Q: What chemical problem does this site on the SCP2 domain-containing protein pose?

A: A binder must cover a greasy surface formed largely by helices, satisfy the backbone of an exposed strand, and accommodate the lysines and arginines around them. Every structure and binding verdict here comes from computation, not experiment.

Q: The target sequence is: MATIEECRAALEKLSDNMQHAEGDVRTAAALDRSVSCHITDLDVTFAGRLQGGRIHVHDTIQGPPSEKAQIRLAMTGDDLVALVGGELHFAKAWGSGRVKLHAGVRDLLVLRKLL

The starting design, a 66-residue minibinder, is: DDDDEEVEALERWAERKEEAADEAIRRLLESRGDDDDIEITPNGNGDVAAAAAVVFKFMNALFNPQ

Predicted structure:
């Protein structure tokens, strides 16, 4: 079972991936949105902000998110680590319901225009 | 491998759904309030699935950079 620190490291690696991305991903990473990632088996939420092509985690909260972030992810800590490490394909995890994503429909429109 | 084929199938699905994405997002905005959010899932009905295709391209590249 992944630890909180392993999950934090995974989010830092994800932020690094975004900063080195090119093409449509780099354009979409220019979004300025609040984000949260609820680690369901640890019952911990990393709250932060996608800004300037980076993910800035500014709070670690016990339990589910206390504020409604604009982009909200939920998964187990093991799945987060496996996804970032390349051992689990996002498409399979998302299609099977292992990763949950919530966002506002208006935010989808913004993302669509950037891609 | 089998994993590659599943990923490729989802990529083809996403490309097909992306063609309808502009209309689907507009319909979702009209049927829901400004503050409404949805679970973005490839397993939803037509409009949700088309919206999910927009997100799929971004998220897949983010977790599986090339």
């Amino acid at each position: 079972m992944a630890t909180i620190e392993e999950c934090r490291a995974a989010l830092e690696k994800l932020s690094d991936n975004m900063q080195h991305a090119e093409g449509d991903v780099r354009t979409a990473a220019a979004l300025d949105r609040s984000v949260s990632c609820h680690i369901t088996d640890l019952d911990v939420t990393f709250a932060g902000r996608l800004q300037g092509g980076r993910i800035h985690v500014h709070d670690t909260i016990q339990g589910p998110p206390s504020e409604k972030a604009q982009i909200r992810l939920a998964m187990t800590g093991d799945d987060l680590v496996a996804l970032v490490g390349g051992e689990l394909h996002f498409a399979k995890a998302w299609g099977s319901g292992r990763v949950k994503l919530h966002a506002g429909v208006r935010d989808l429109l913004v993302l669509r225009k950037l891609l | 491998d089998d994993d590659d084929e599943e990923v490729e199938a989802l990529e083809r699905w996403a490309e097909r759904k992306e063609e309808a994405a502009d209309e689907a997002i507009r319909r979702l905005l009209e049927s829901r309030g400004d503050d409404d959010d949805i679970e973005i899932t490839p397993n939803g009905n037509g409009d949700v699935a088309a919206a999910a295709a927009v997100v799929f391209k971004f998220m897949n590249a983010l977790f599986n950079p090339q």

What happens with D36A in a binder loop and F58H in its second helix?

A: The pair is predicted to be beneficial and becomes the incumbent, the design that further swaps build on. Binder D36 only grazes the target, whereas alanine rests against target V105 and forms a backbone hydrogen bond with it. Binder position 58 trades target A28 for D24 and L115. Removing a charge beside valine plausibly helps, but neither swap is tested alone.

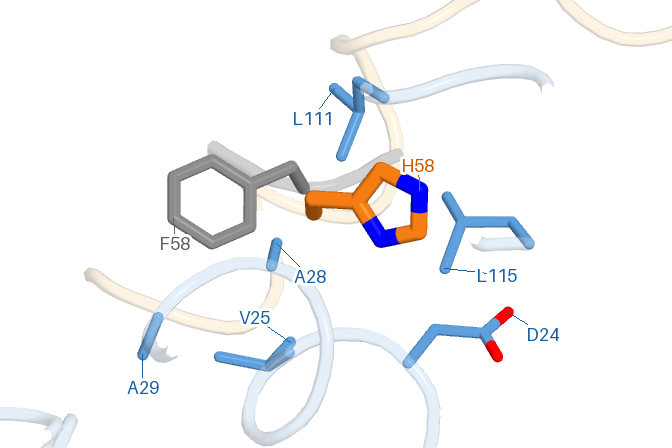
F58H near target D24, A28 and L115, with the old side chain gray, the new one orange and the target's residues blue. Throughout, dashed lines are the polar contacts of just the one model drawn; the description keeps to bonds found in a majority of the models.

Q: What about the loop swaps T41A and N64G?

A: The modelled interaction gets weaker, so the incumbent stays. Binder position 41 skims target W94 either way, while glycine loses N64's faint contact around target H89. Binder N43 also loses its hydrogen bond to target G95. Looser loops may be responsible.

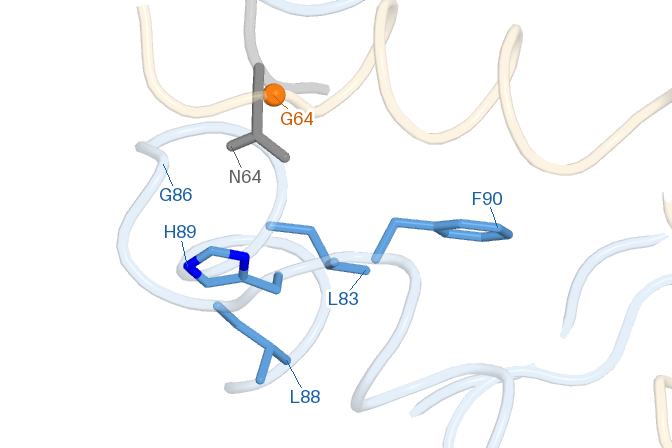
N64G beside target G86, H89 and F90.

Q: And E6D in the first helix, with I40L just past the binder's strand?

A: These are predicted to be neutral and are not kept. The shorter aspartate loses the salt bridge to target K92. Leucine retains the backbone hydrogen bonds to target W94 and L101, but no longer nestles against W94 or A103.

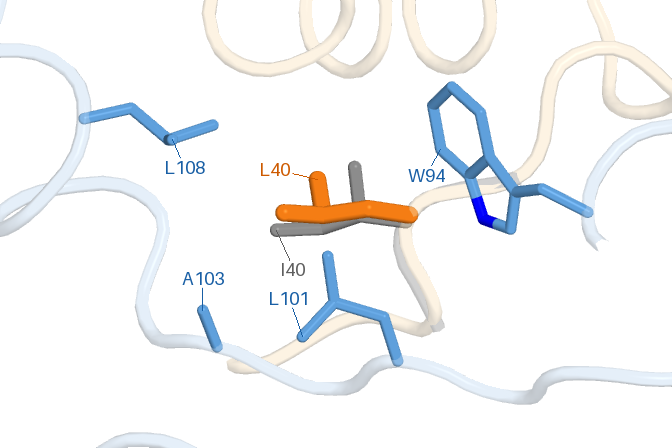
I40L among target W94, L101, A103 and L108.

Q: How does reversing a charge on the strand, E39R, fare?

A: The predicted effect is neutral, leaving the incumbent in place. Arginine keeps glutamate's contact with target H102 and also lies along K100, so this position seems to accept either charge.

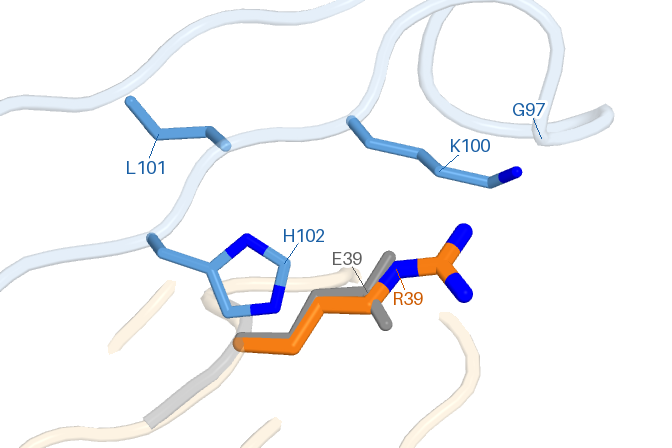
E39R next to target K100 and H102.

Q: What comes of T41I with F56L in the second helix?

A: The combination is predicted to be deleterious and is dropped. Isoleucine, like threonine, hardly reaches target W94. Leucine keeps F56's contacts with target A91 and W94 and adds F90, while binder E6 loses hold of target K92. Losing an aromatic ring beside tryptophan could matter, but so could replacing T41.

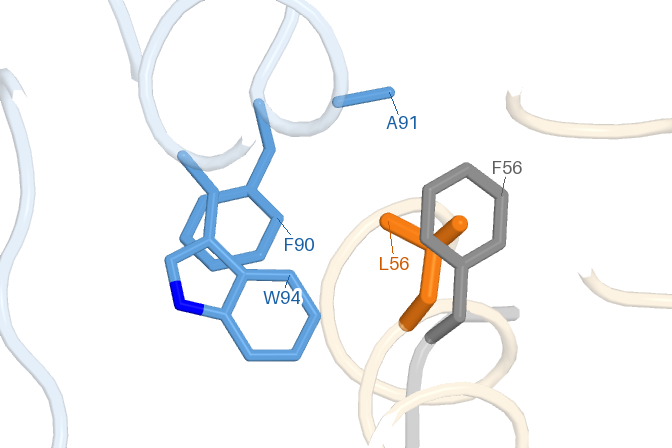
F56L facing target F90, A91 and W94.

Q: What does H58I do?

A: The modelled interaction gets stronger, making this the incumbent. Histidine touches target D24 and L115; isoleucine keeps both and adds V25, A28 and L111. A branched hydrocarbon probably suits this mostly nonpolar recess better than a polar ring. The predicted gain comes even though binder E6 loses its salt bridge to target K92.

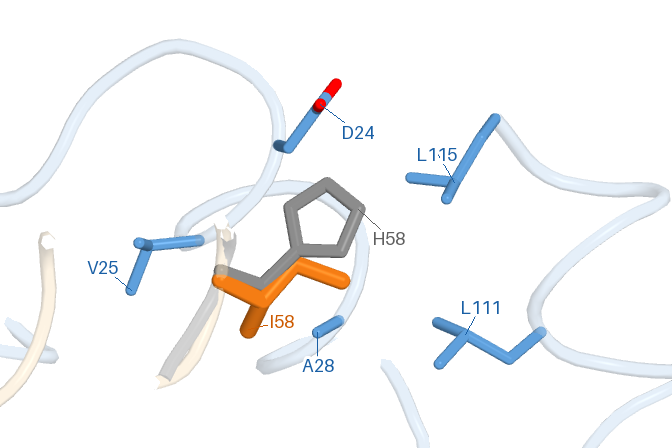
H58I among target D24, V25, A28, L111 and L115.

Q: And T41Y by itself?

A: It is predicted to be deleterious and is discarded. Both residues merely brush target W94, so contacts do not explain it. The designs with alanine or isoleucine here also lose ground, though alongside other swaps. Threonine may help shape the binder's loop.

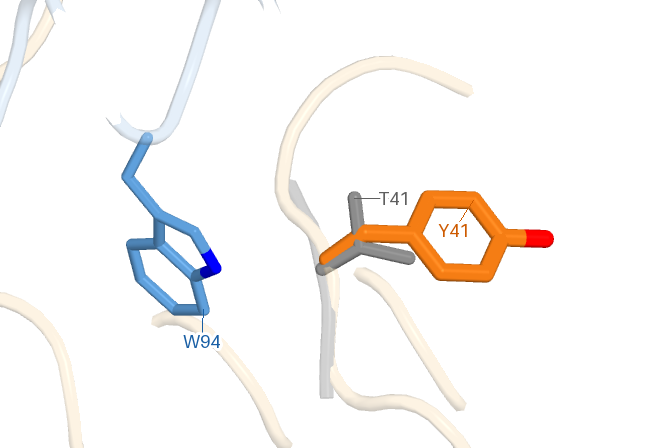
T41Y near target W94.

Q: What about I25V and F63W, one in each helix?

A: Predicted binding weakens, and the incumbent stands. Valine keeps target L109 but loses L108. Tryptophan retains F63's contacts with target L14, L83, V84 and F90 and extends to M75 and L80. The larger ring may crowd the pocket, or the smaller valine may leave a gap.

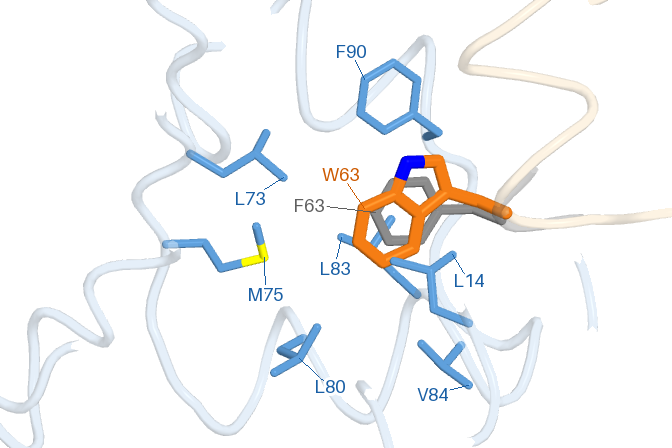
F63W amid target L14, M75, L80, L83, V84 and F90.

Q: How do L10K in the first helix and P65D in the tail fare?

A: They come out neutral in the prediction and are not adopted. Lysine touches target A91 as leucine does, presumably through its hydrocarbon stem. Aspartate gives up proline's contact with target N17, and binder L62 loses its hydrogen bond there, at little apparent cost.

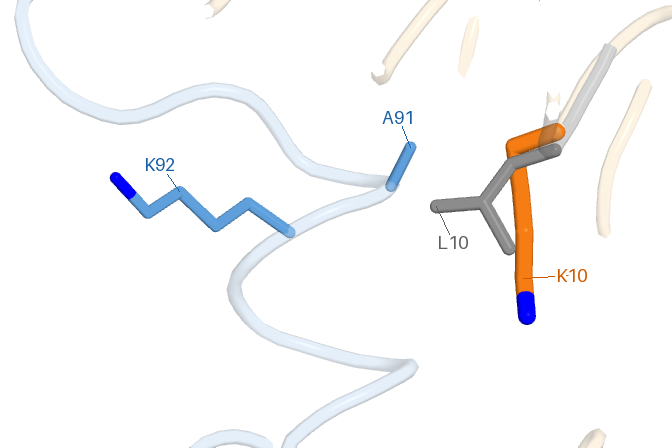
L10K beside target A91 and K92.

Q: What if I40L comes with N60T in the second helix?

A: This pairing is predicted to be beneficial and becomes the incumbent. Leucine again keeps its backbone bonds and its contacts with target L101 and L108, while easing off W94 and A103. Threonine, like asparagine, only grazes the target around F90 and A91, but neighbouring binder M59 now meets target L101. The core may settle better, though I40L is neutral with E6D and neither swap is isolated.

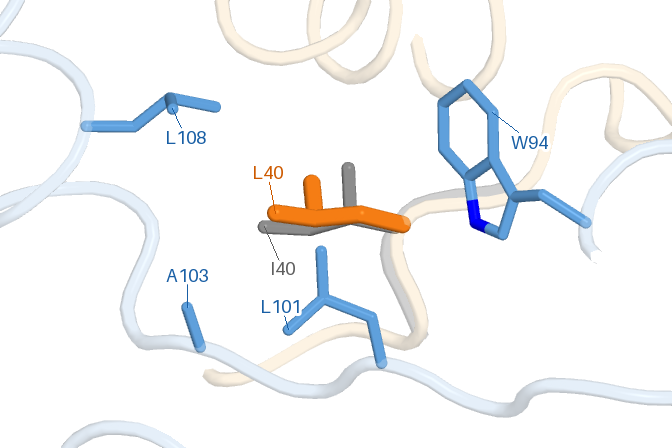
I40L beside target W94, L101, A103 and L108.

Q: And I38V on the strand?

A: The modelled interaction is about the same, so isoleucine stays. Valine preserves both the backbone hydrogen bond to target A103 and the contact with V105, suggesting that the extra carbon is dispensable.

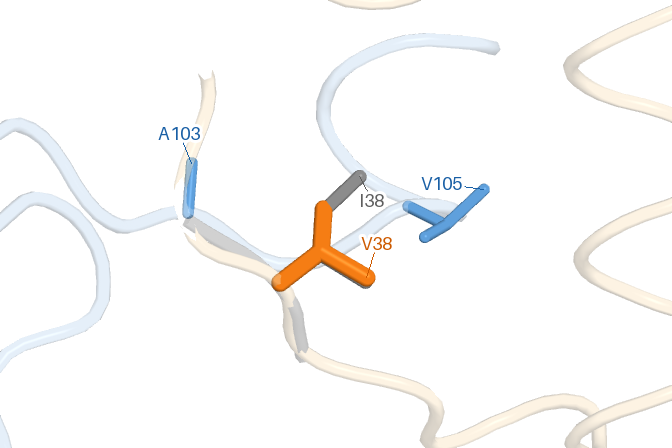
I38V alongside target A103 and V105.

Q: What about the helix swaps E6Q and A61V?

A: Their predicted effect is neutral, and neither is kept. Binder position 6 remains marginal to target K92. Valine reaches target V25 more fully than alanine, but binder M59 loses target L101, so gains and losses may cancel.

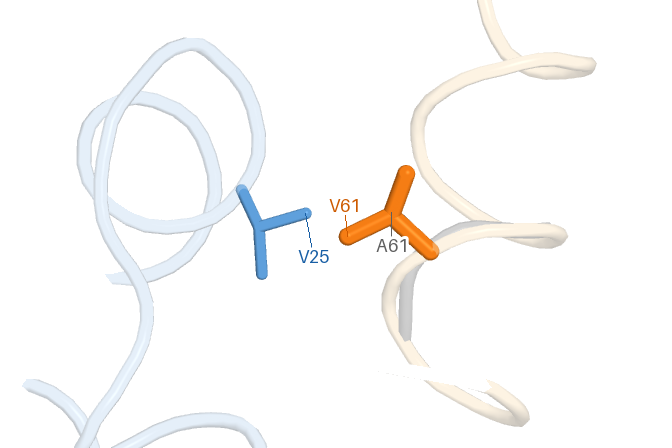
A61V facing target V25.

Q: What happens with E6D and I25T?

A: Together they are predicted to be deleterious and are set aside. Aspartate loses even the faint contact with target K92. Threonine still touches target L108 and L109, but brings a hydroxyl to those leucines, and binder E18 loses its salt bridge to target R112. Since the earlier E6D design is neutral and the I25V design also suffers, position 25 is the likelier cause.

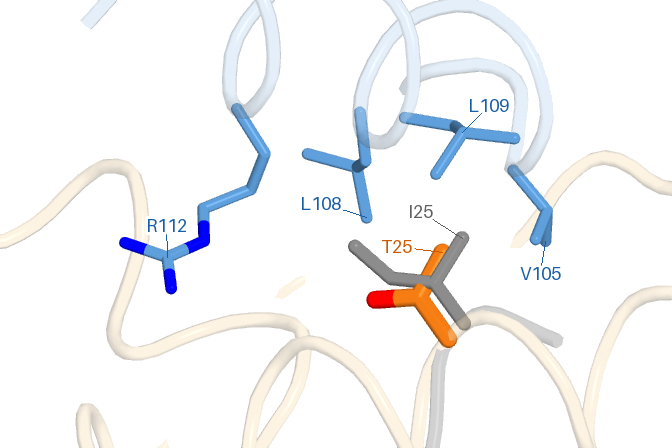
I25T near target V105, L108, L109 and R112.

Q: How does a ring at position 40, L40Y, fare?

A: It is predicted to be neutral, so leucine remains. Tyrosine keeps the backbone bonds and the contact with target L108, trades side-chain contact with L101 for A103, and hydrogen bonds to the backbone of G104. Binder I58 meanwhile loses target L115. The site seems to have room for the ring without rewarding it.

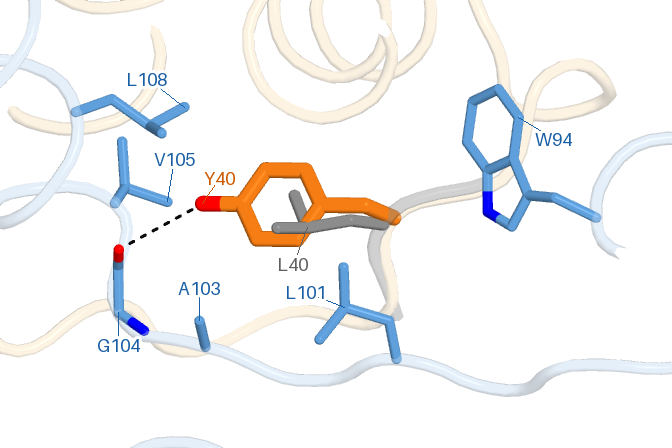
L40Y among target W94, L101, A103, G104 and L108.

Q: And A52S in the second helix?

A: The modelled interaction gets stronger, and this becomes the incumbent. Serine sits against target W94 as alanine does, with no new hydrogen bond to the target evident. Elsewhere, binder W13 gains target W94, binder V54 gains target L111, and binder F56 gains target F90. A small shift in how the helices sit may explain the result.

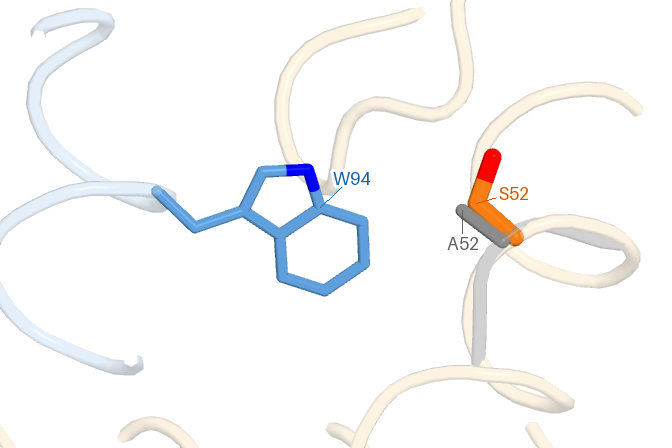
A52S against target W94.

Q: What do E6L and F56Y do?

A: The prediction is neutral, and the incumbent holds. Leucine lies against target K92 as glutamate does, and tyrosine keeps phenylalanine's contacts with target F90, A91 and W94. The added hydroxyl appears to be tolerated.

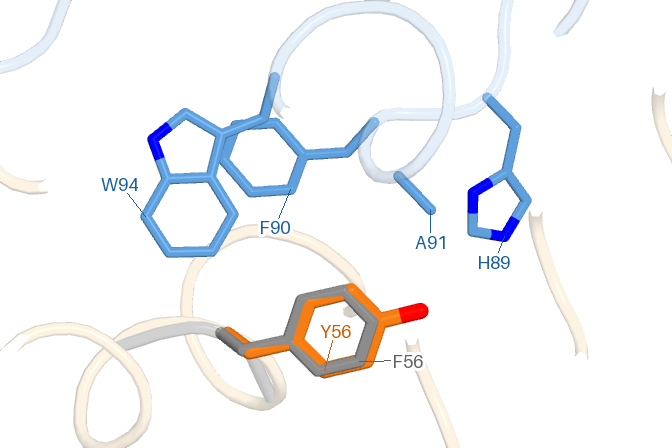
F56Y near target H89, F90, A91 and W94.

Q: What about the arginine swaps L10R and N64R?

A: Modelled binding is essentially unchanged, so neither is carried forward. Binder R10 keeps leucine's contact with target A91. Where asparagine only skims the surface, binder R64 leans on target H89 and hydrogen bonds to the backbone of G86, while binder V7 loses target A91. Such peripheral contacts may be worth little.

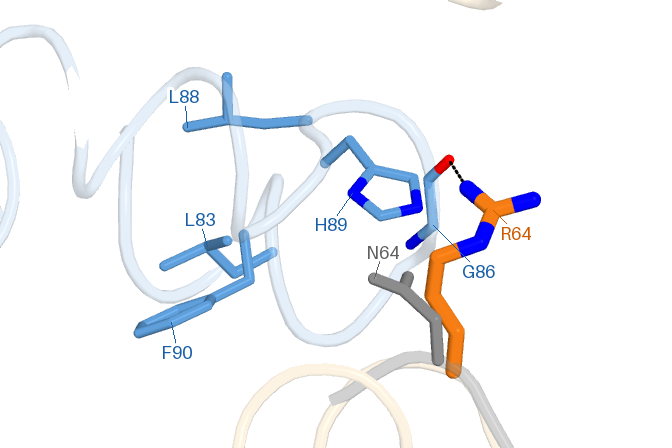
N64R beside target G86, H89 and F90.

Q: Which design is best overall?

A: The one carrying D36A, I40L, A52S, F58I and N60T, with position 58 arriving by way of histidine. It is predicted to bind far better than the start, and its modelled interface is confident.

Its sequence is: DDDDEEVEALERWAERKEEAADEAIRRLLESRGDDADIELTPNGNGDVAAASAVVFKIMTALFNPQ

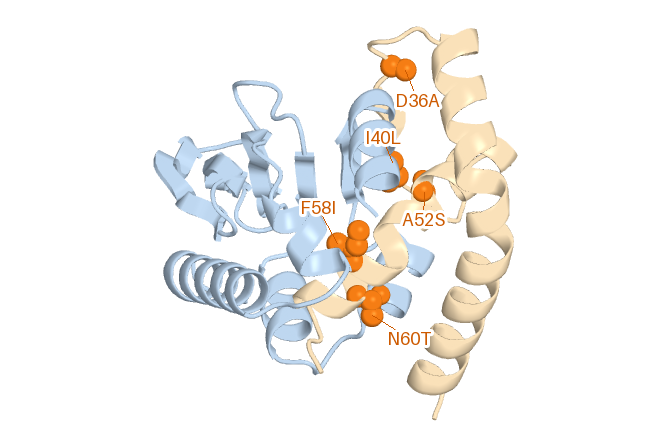
The whole final complex, with the target pale blue, the binder pale orange and side chains that differ from the start as orange spheres.

Q: What does this target want from a binder?

A: The predictions favor backbone pairing beside a well-fitted nonpolar core. Binder positions 36, 38 and 40 hydrogen bond to the backbone of target V105, A103 and L101, with alanine at 36, isoleucine or valine at 38, and a large, mostly nonpolar side chain at 40.

On the binder's helices, the clearest preference is isoleucine over histidine at 58, between target V25, A28 and L111. The favored design also has isoleucine at 25 against target L108 and L109, serine at 52 and an aromatic ring at 56 against target W94, and phenylalanine at 63 in the pocket by target L14 and F90. Binder D3, D22 and D37 meet the target's positive rim, although their charges go untested, while binder positions 6, 10 and 39 appear permissive.

The predictions argue against replacing binder T41, despite its scant contact. With less certainty, because the swaps come in pairs, they discourage a smaller or polar residue at 25, leucine at 56, tryptophan at 63 and glycine at 64. Extra contacts alone do not reliably strengthen the modelled interaction.